# Tuning an antibody interface against a helix-turn-helix protein

The target is a helix-turn-helix domain-containing protein from Arcobacteraceae.

Target sequence: MSIQDDIETYLNQINQMGYEKILNLNSKQTAQIIGVSASTIEGWRKQGIGVDFIEAGGRILYPKLKIAEFQANRKIKTA

Starting antibody Fv, with each chain numbered sequentially: VH: QVQLQQSGDDLVKPGASVKLSCKASGYTLDSRSADWIKQRPGQGLEWIGRIVLKSGDAYYNEIFKGKATLTVDISSSTAYIQLSSLSSEDSAVYFCARPRGYYFEFLYWGQGTSVTVSS VL: DIQMTQSPASLSASVGETVTITCRTSGDINNFLAWYQQKQGKSPQLLVYNAKNLLDGVPSRFSGSGSVTQYTLKISSLQPEDFGNYYCQHSSSTTWTFGGGTKVEIK

Backbone model:
């Protein structure tokens, strides 16, 4: 299964959670998808780890694609 | 391959300070942070803290605040830990470790630096 | 903060035996758990990530399982090179902690 197939699988899962019509999610929504607290999502961001984010109009948002990529790329390879 | 090379072992006197280094090679832009872990003789692993490589911001396990100071020199790909007011409880092996990219698991570890505080 | 309780603290086993190491957490960590092996005088090495995923190159006799608050590392048919220390570690928050460790010794 390619990394692109994994990303599409996670995108479909996120859409099935009710986020089909939005592109960018807040920390609470991102936390729900990933299974950690919202304060953890913000703490990871401050510490330079976890899901990539954007800043729009003074808000911190997490693109749905980046959440899916994060889920797909958690697999570690040694070579 | 990523390699983390740590500075040589130290024998130091109580009350002194020591500064340990950890130089990365192989990957220079892969990880966004560097972590430090302590292991006393015959004991388990203790997470000391993390430094964000781009900003130099450091985050600490509460029990190491005031003991450890983390810094980074981005141009040389080197992370540092300074340990102050050394006592026998600080005698340990200190590891640097790095997650890769978005990942949290420590895939890359330095060889460890042994600090011995003479009584 | 999530508390980590690893058991047993030590065990003795013969080559060929199967052993199980358990890590219990004080709250749900949603599979954000890793297992490390550390041989005497060496750095820890990652074995399992995301609770169940075996790192490439790690022998298939190692397996991770569990969910929510209880996670297990199983070593089937122990080999001489498997003796050493094992640690679990969670990453479900910004304060990452290790379990207390398990020493696996030859009987």

All structures here come from modelling, and the effects on binding are predicted from them rather than measured.

## The rim near target Gln47 and Arg74

The first variant, heavy S33T + light Y49D, ranks level with the starting design. Heavy Ser33 in CDR-H1 only grazes target Gln47 and Ile49, and threonine merely extends that faint contact to Gly48. In the framework, light Tyr49 has no steady partner, while aspartate brushes target Arg74 without forming a salt bridge. Light Thr94 also stops resting against target Gln47. Neither mutation is kept.

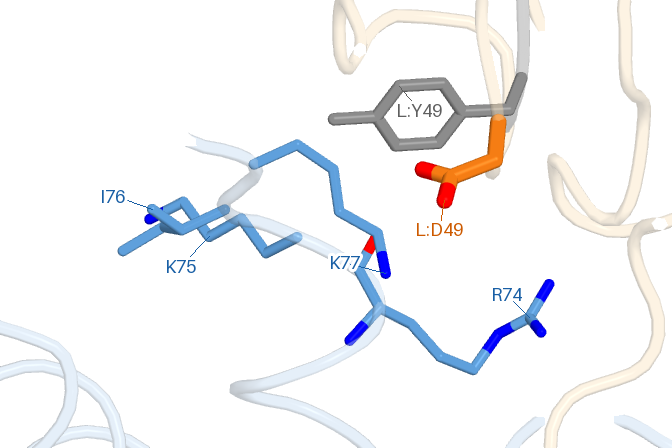
Light Y49D is shown near target Arg74 and Lys77, with the old side chain in gray, the new one in orange and target residues in blue. In every panel, a dashed line is a polar contact in that particular model; the text goes by what most predictions agree on, which may be fewer bonds.

## Aromatic side chains near target Trp44 and Asn73

Heavy Y103F + light F32L comes out behind the starting design in the prediction. Originally, heavy Tyr103 in CDR-H3 lies against target Asn73, and light Phe32 in CDR-L1 spans target Ile34, Val36, Trp44 and Arg74. The variant cannot be placed reliably on the target, so its contacts are unknown. Leucine may cover that broad patch less well than a ring, but the effects of the two mutations cannot be separated. Both are dropped.

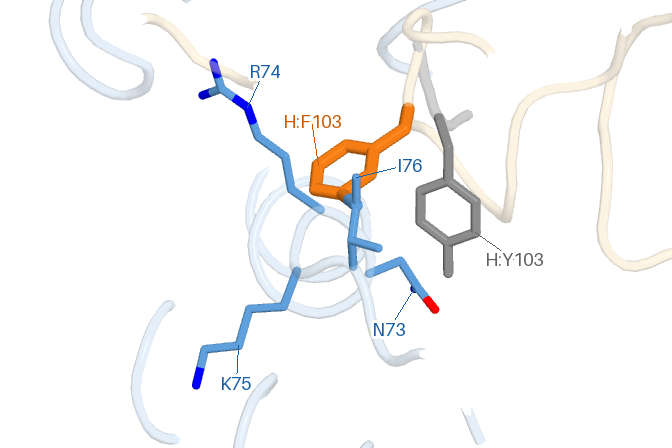
Heavy Y103F is shown beside target Asn73, Arg74, Lys75 and Ile76.

## Around target Gln47

With heavy S33M + light T94Y, the modelled interaction gets weaker. Heavy Ser33 sits at the fringe of target Gln47 and Ile49, while light Thr94 in CDR-L3 fits against target Gly43, Trp44 and Gln47. Both replacements are bulkier, so crowding is plausible, although there is no trustworthy model of the complex to confirm it. The starting design stays.

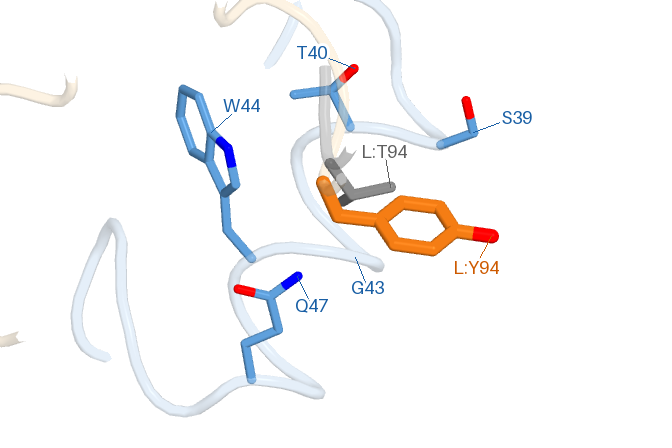
Light T94Y appears with target Gly43, Trp44 and Gln47.

Heavy R50M + Y59L ranks far lower than the starting design. Both CDR-H2 residues originally flank target Gln47: heavy Arg50 hydrogen-bonds to it and lies against it and Ile49, while heavy Tyr59 adds further packing. Methionine cannot donate that hydrogen bond, and leucine lacks the flat face of tyrosine. Either loss could matter, but the variant's position on the target is too uncertain to tell, and it is discarded.

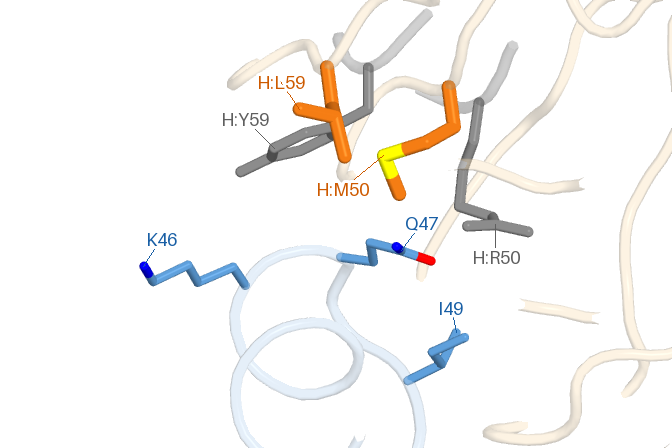
Heavy R50M + Y59L is shown with target Lys46, Gln47 and Ile49.

## CDR-H3 and the light chain around target Trp44, Phe70 and Lys75

On its own, heavy F104L is predicted to stabilize the complex. Heavy Phe104 contacts target Trp44, Ile49, Gly50 and Phe70. Leucine keeps just the aromatic partners, Trp44 and Phe70, and light Tyr49 now settles against target Arg74. A smaller hydrophobic side chain may let the surrounding residues seat better, even though it touches less of the target itself. This variant becomes the best design so far.

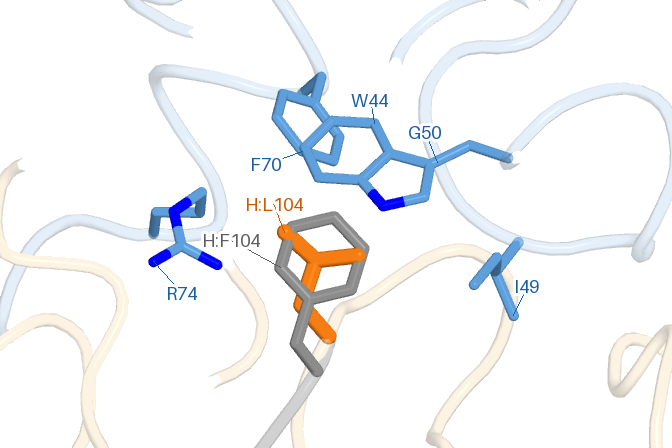
Heavy F104L is shown among target Trp44, Ile49, Gly50 and Phe70.

Adding heavy Y103F + light S93N makes the modelled interaction stronger. Heavy Tyr103 has both packing and a hydrogen bond with target Asn73 in the preceding design, whereas phenylalanine only skims target Arg74. Light residue 93 hydrogen-bonds to target Trp44 through its backbone, as serine or as asparagine. Heavy Tyr102 also loses contact with target Asp52, so the contacts do not explain the gain. Both mutations are carried forward.

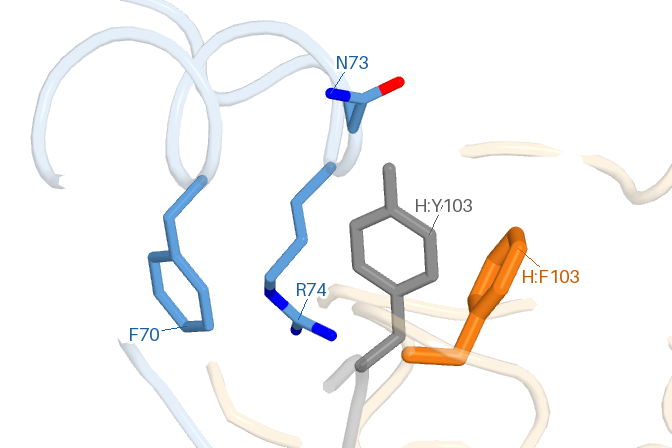
Heavy Y103F appears beside target Phe70, Asn73 and Arg74.

Light N53D ranks lower than the best design so far. In CDR-L2, light Asn53 hydrogen-bonds to the backbone of target Lys75, a residue that aspartate hardly reaches. An acid might seem suited to this basic stretch, but it lacks the amide that can donate to a backbone carbonyl, which may account for the decline. A new hydrogen bond from heavy Arg100 to the backbone of target Lys77 does not compensate, and asparagine stays.

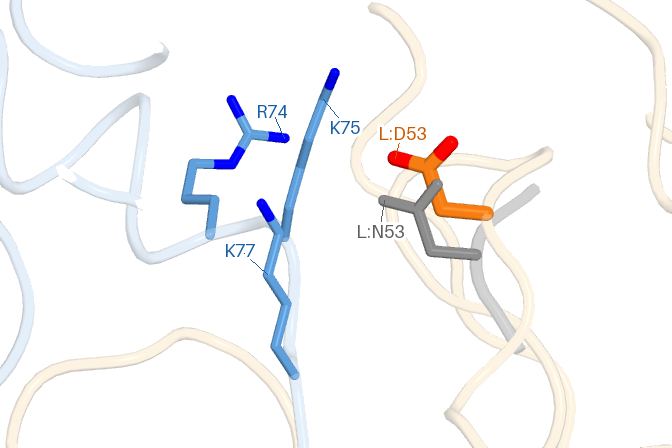
Light N53D is shown with target Arg74, Lys75 and Lys77.

Heavy L104P is predicted to destabilize the complex greatly. In the best design so far, heavy Leu104 touches target Trp44, Phe70 and Arg74, and proline retains only Phe70. Heavy Tyr102 gains packing and a backbone hydrogen bond with target Gly50, and heavy Phe103 meets target Phe70. These shifts suggest that the constrained proline ring reshapes CDR-H3 while leaving target Trp44 less well covered. Leucine is retained.

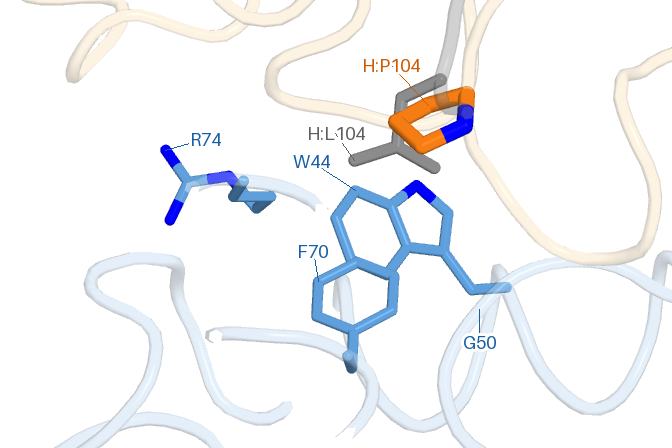
Heavy L104P appears among target Trp44, Gly50, Phe70 and Arg74.

## Target Ile49 and Lys77

Heavy P99L + light K52D comes out ahead in the prediction. Heavy Pro99 in CDR-H3 scarcely reaches target Ile49, whereas leucine makes a hydrophobic contact with it. Light Lys52 in CDR-L2 has no steady partner, and reversing its charge creates a salt bridge with target Lys77. Light Thr94 gives up its contact with target Trp44. Each mutation offers a plausible benefit, though neither is tested alone, and both join the best design so far.

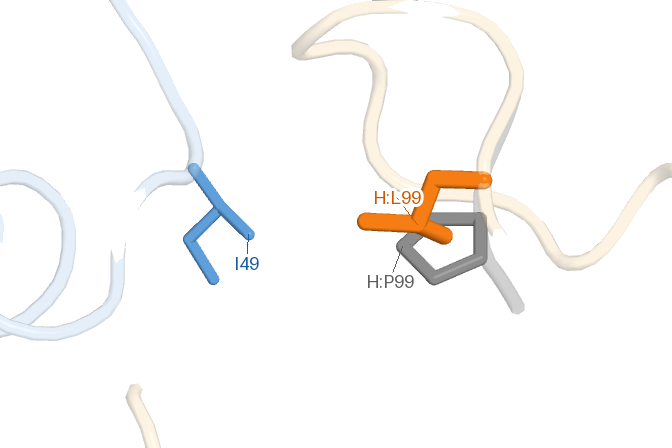
Heavy P99L is shown next to target Ile49.

## The hydrophobic surface from target Val36 to Phe70

The modelled interaction gets weaker with heavy F103L + light S92D. Heavy Phe103 now rests on target Asn73, and leucine keeps that contact while adding Phe70. Light residue 92 in CDR-L3 stays at the margin of target Val36, Thr40 and Trp44. The contacts give no clear explanation, although an unpaired charge beside a largely nonpolar surface could be costly. The pair is not kept.

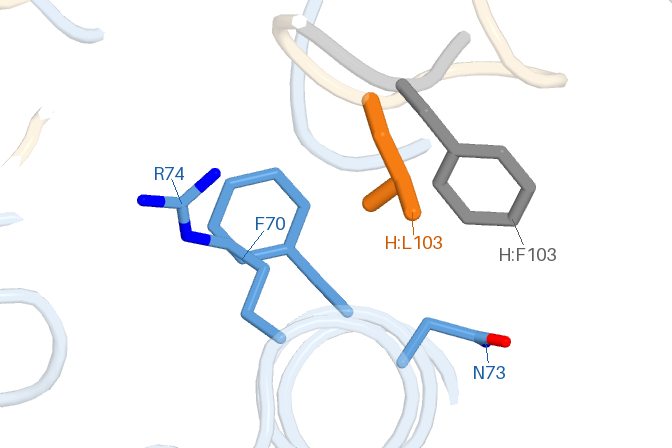
Heavy F103L appears with target Phe70, Asn73 and Arg74.

Heavy L104F + light T94G falls far behind in the prediction. Restoring heavy Phe104 adds target Ile49 to the Trp44 and Phe70 contacts. Light Thr94 had fitted against target Gly43 and Gln47, but glycine leaves only a glancing contact with Gln47. Heavy Phe103 replaces heavy Tyr102 against target Phe70, light Asn30 loses its hydrogen bond to the backbone of target Gly35, and light Phe32 leaves target Ile34. Adding bulk in one loop while removing it from another may shift how the antibody sits. Both mutations are dropped.

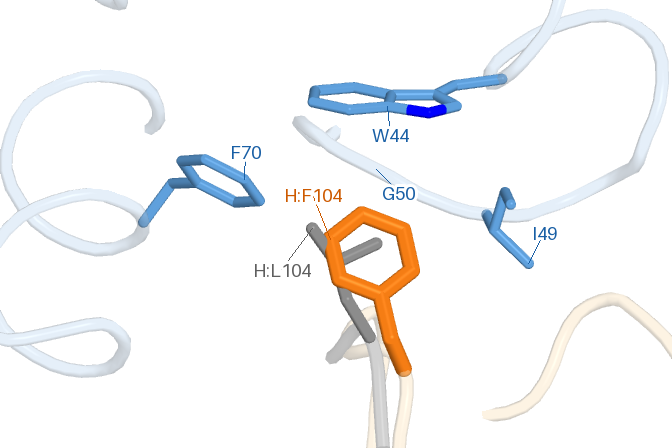
Heavy L104F is shown among target Trp44, Ile49, Gly50 and Phe70.

The single mutation light F32D ranks far lower than the best design so far. The light Phe32 ring lies across target Ile34, Val36, Trp44, Phe70 and Arg74, and aspartate trades all of this for a salt bridge with Arg74. New contacts of heavy Phe103 with target Phe70 and of light Asn53 with target Lys75 do not rescue it. An ion pair appears to be a poor substitute for covering this hydrophobic surface, and phenylalanine stays.

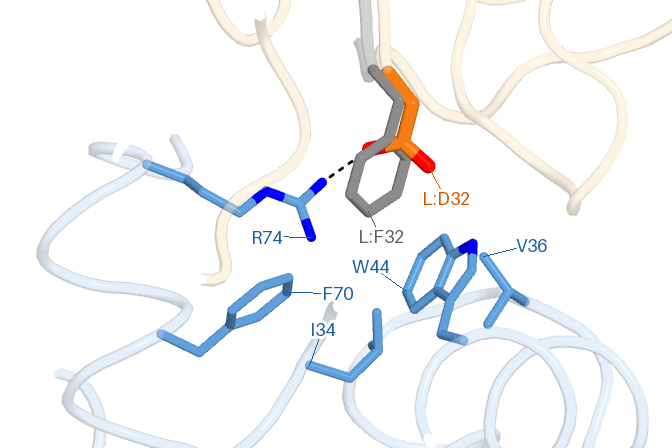
Light F32D appears with target Ile34, Val36, Trp44, Phe70 and Arg74.

Heavy L104T + light N53D is predicted to destabilize the complex. Shorter and more polar than leucine, heavy Thr104 keeps target Trp44 but loses Phe70, which heavy Phe103 picks up. Light Asn53 here hydrogen-bonds to the backbone of target Arg74, while aspartate simply leans on Lys75. Because light N53D already ranks lower by itself in an earlier design, the cost of threonine is uncertain. Neither is adopted.

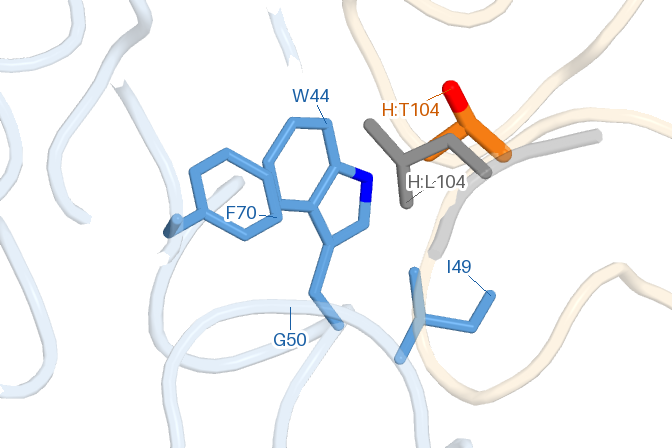
Heavy L104T is shown with target Trp44, Ile49, Gly50 and Phe70.

## Around target Asp52

With heavy R32K + G101K, the design ranks higher. Heavy Arg32 in CDR-H1 touches target Gly48 and forms a salt bridge with target Asp52. Heavy Lys32 keeps only the Gly48 contact, and the bridge passes to heavy Lys101 in CDR-H3, where glycine had no steady partner. Heavy Tyr102 gains a backbone hydrogen bond to target Arg74, and light Asn53 meets target Lys75. Meanwhile, heavy Phe103 and light Asn50 lose their packing with target Asn73 and Arg74, respectively.

The relocated bridge may have better geometry, despite bringing heavy Lys101 near the like charge of target Lys66. Both mutations are carried forward, with their separate contributions unknown.

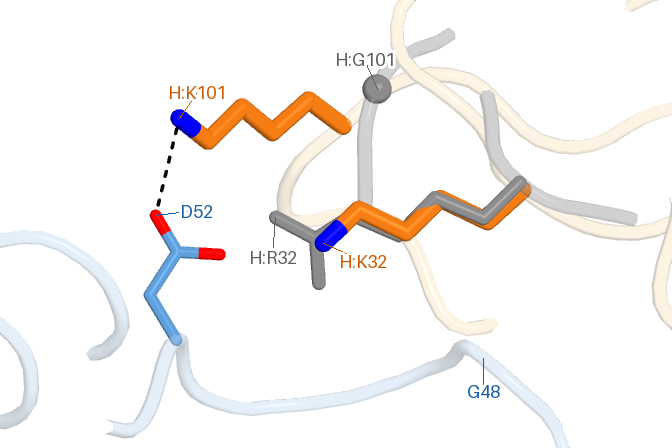
Heavy R32K + G101K is shown with target Gly48 and Asp52.

## The flanks of the site, from target Gln47 to Arg74

Heavy Y59Q + light Y49P makes the modelled interaction much weaker. At heavy position 59, tyrosine's packing against target Gln47 gives way to a hydrogen bond. Light Tyr49 had supported target Arg74, but proline makes no lasting contact. That arginine also loses its hydrogen bond with heavy Tyr102, its packing with heavy Leu104 and its salt bridge with heavy Glu105, gaining only light Phe32. Disruption of this network is a likely cause, though losing the heavy Tyr59 ring may contribute. Both tyrosines stay.

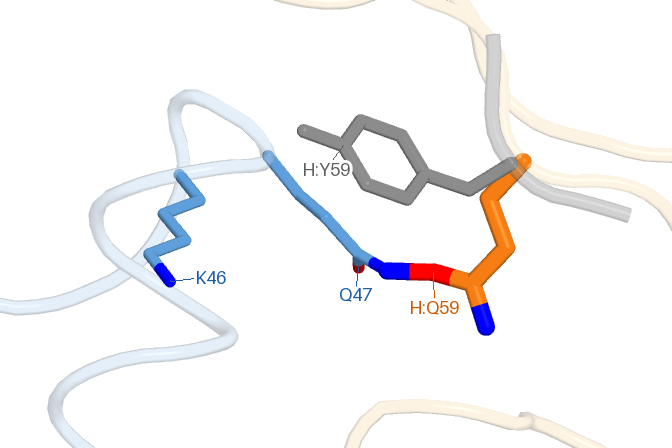
Heavy Y59Q appears beside target Lys46 and Gln47.

Heavy S33P + light F32W comes out behind the best design so far in the prediction. Heavy Pro33 presses against target Gly48 and Ile49, which serine only brushes. Light Phe32 here covers target Val36 and Trp44, and tryptophan extends that reach to Ile34, Phe70 and Arg74. Heavy Arg50 gains packing with target Gln47, while heavy Lys32 and light Asn53 lose theirs with target Gly48 and Lys75, respectively. The wider contact does not explain the decline, which might reflect loop strain or crowding. The variant is set aside.

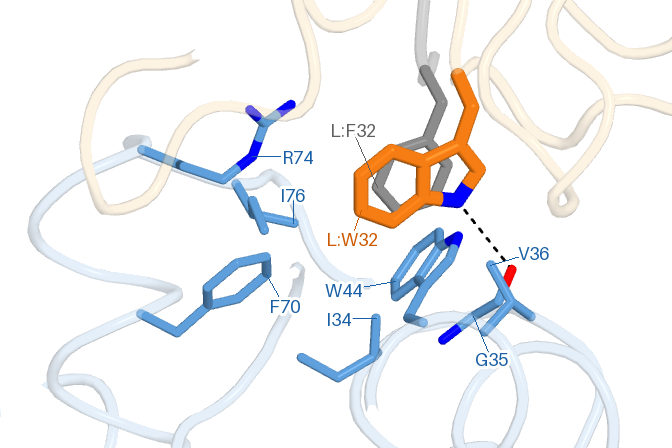
Light F32W is shown among target Ile34, Val36, Trp44, Phe70 and Arg74.

## The whole interface

The best design overall carries heavy R32K + P99L + G101K + Y103F + F104L and light K52D + S93N. It comes out far ahead of the starting design in the prediction, and its interface is modelled with confidence.

Final sequence: VH: QVQLQQSGDDLVKPGASVKLSCKASGYTLDSKSADWIKQRPGQGLEWIGRIVLKSGDAYYNEIFKGKATLTVDISSSTAYIQLSSLSSEDSAVYFCARLRKYFLEFLYWGQGTSVTVSS VL: DIQMTQSPASLSASVGETVTITCRTSGDINNFLAWYQQKQGKSPQLLVYNADNLLDGVPSRFSGSGSVTQYTLKISSLQPEDFGNYYCQHSSNTTWTFGGGTKVEIK

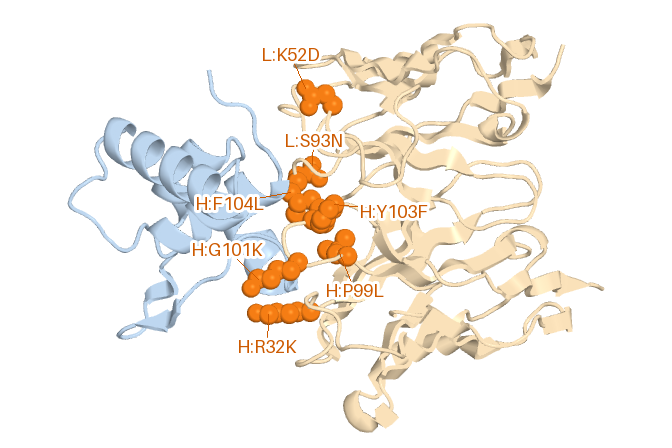
The final complex is shown with the target in pale blue, the antibody in pale orange and the side chains that differ from the start as orange spheres.

The predictions favor a hydrophobic center with well-matched side chains. Leucine is preferred at heavy 104, against target Trp44 and Phe70, and phenylalanine at light 32, against target Val36 and Trp44. Heavy Leu99 and light Trp96 cover target Ile49, while heavy Arg50, heavy Tyr59 and light Thr94 surround target Gln47 with a hydrogen bond and close packing.

Around that center, the favored design pairs opposite charges: heavy Lys101 with target Asp52, light Asp52 with target Lys77, and heavy Glu105 with target Arg74. It also keeps an aromatic ring at light 49 against that arginine, and an amide at light 53 to hydrogen-bond with the target backbone.

The clearest changes to avoid are aspartate at light 32 or 53 and proline at heavy 104, each of which ranks lower on its own. Evidence from paired mutations also argues against proline at light 49, tyrosine or glycine at light 94, and replacing heavy Arg50 and Tyr59 together. Extra contacts alone are a poor guide, since the predictions appear to favor side chains that fit while preserving their neighbors' interactions.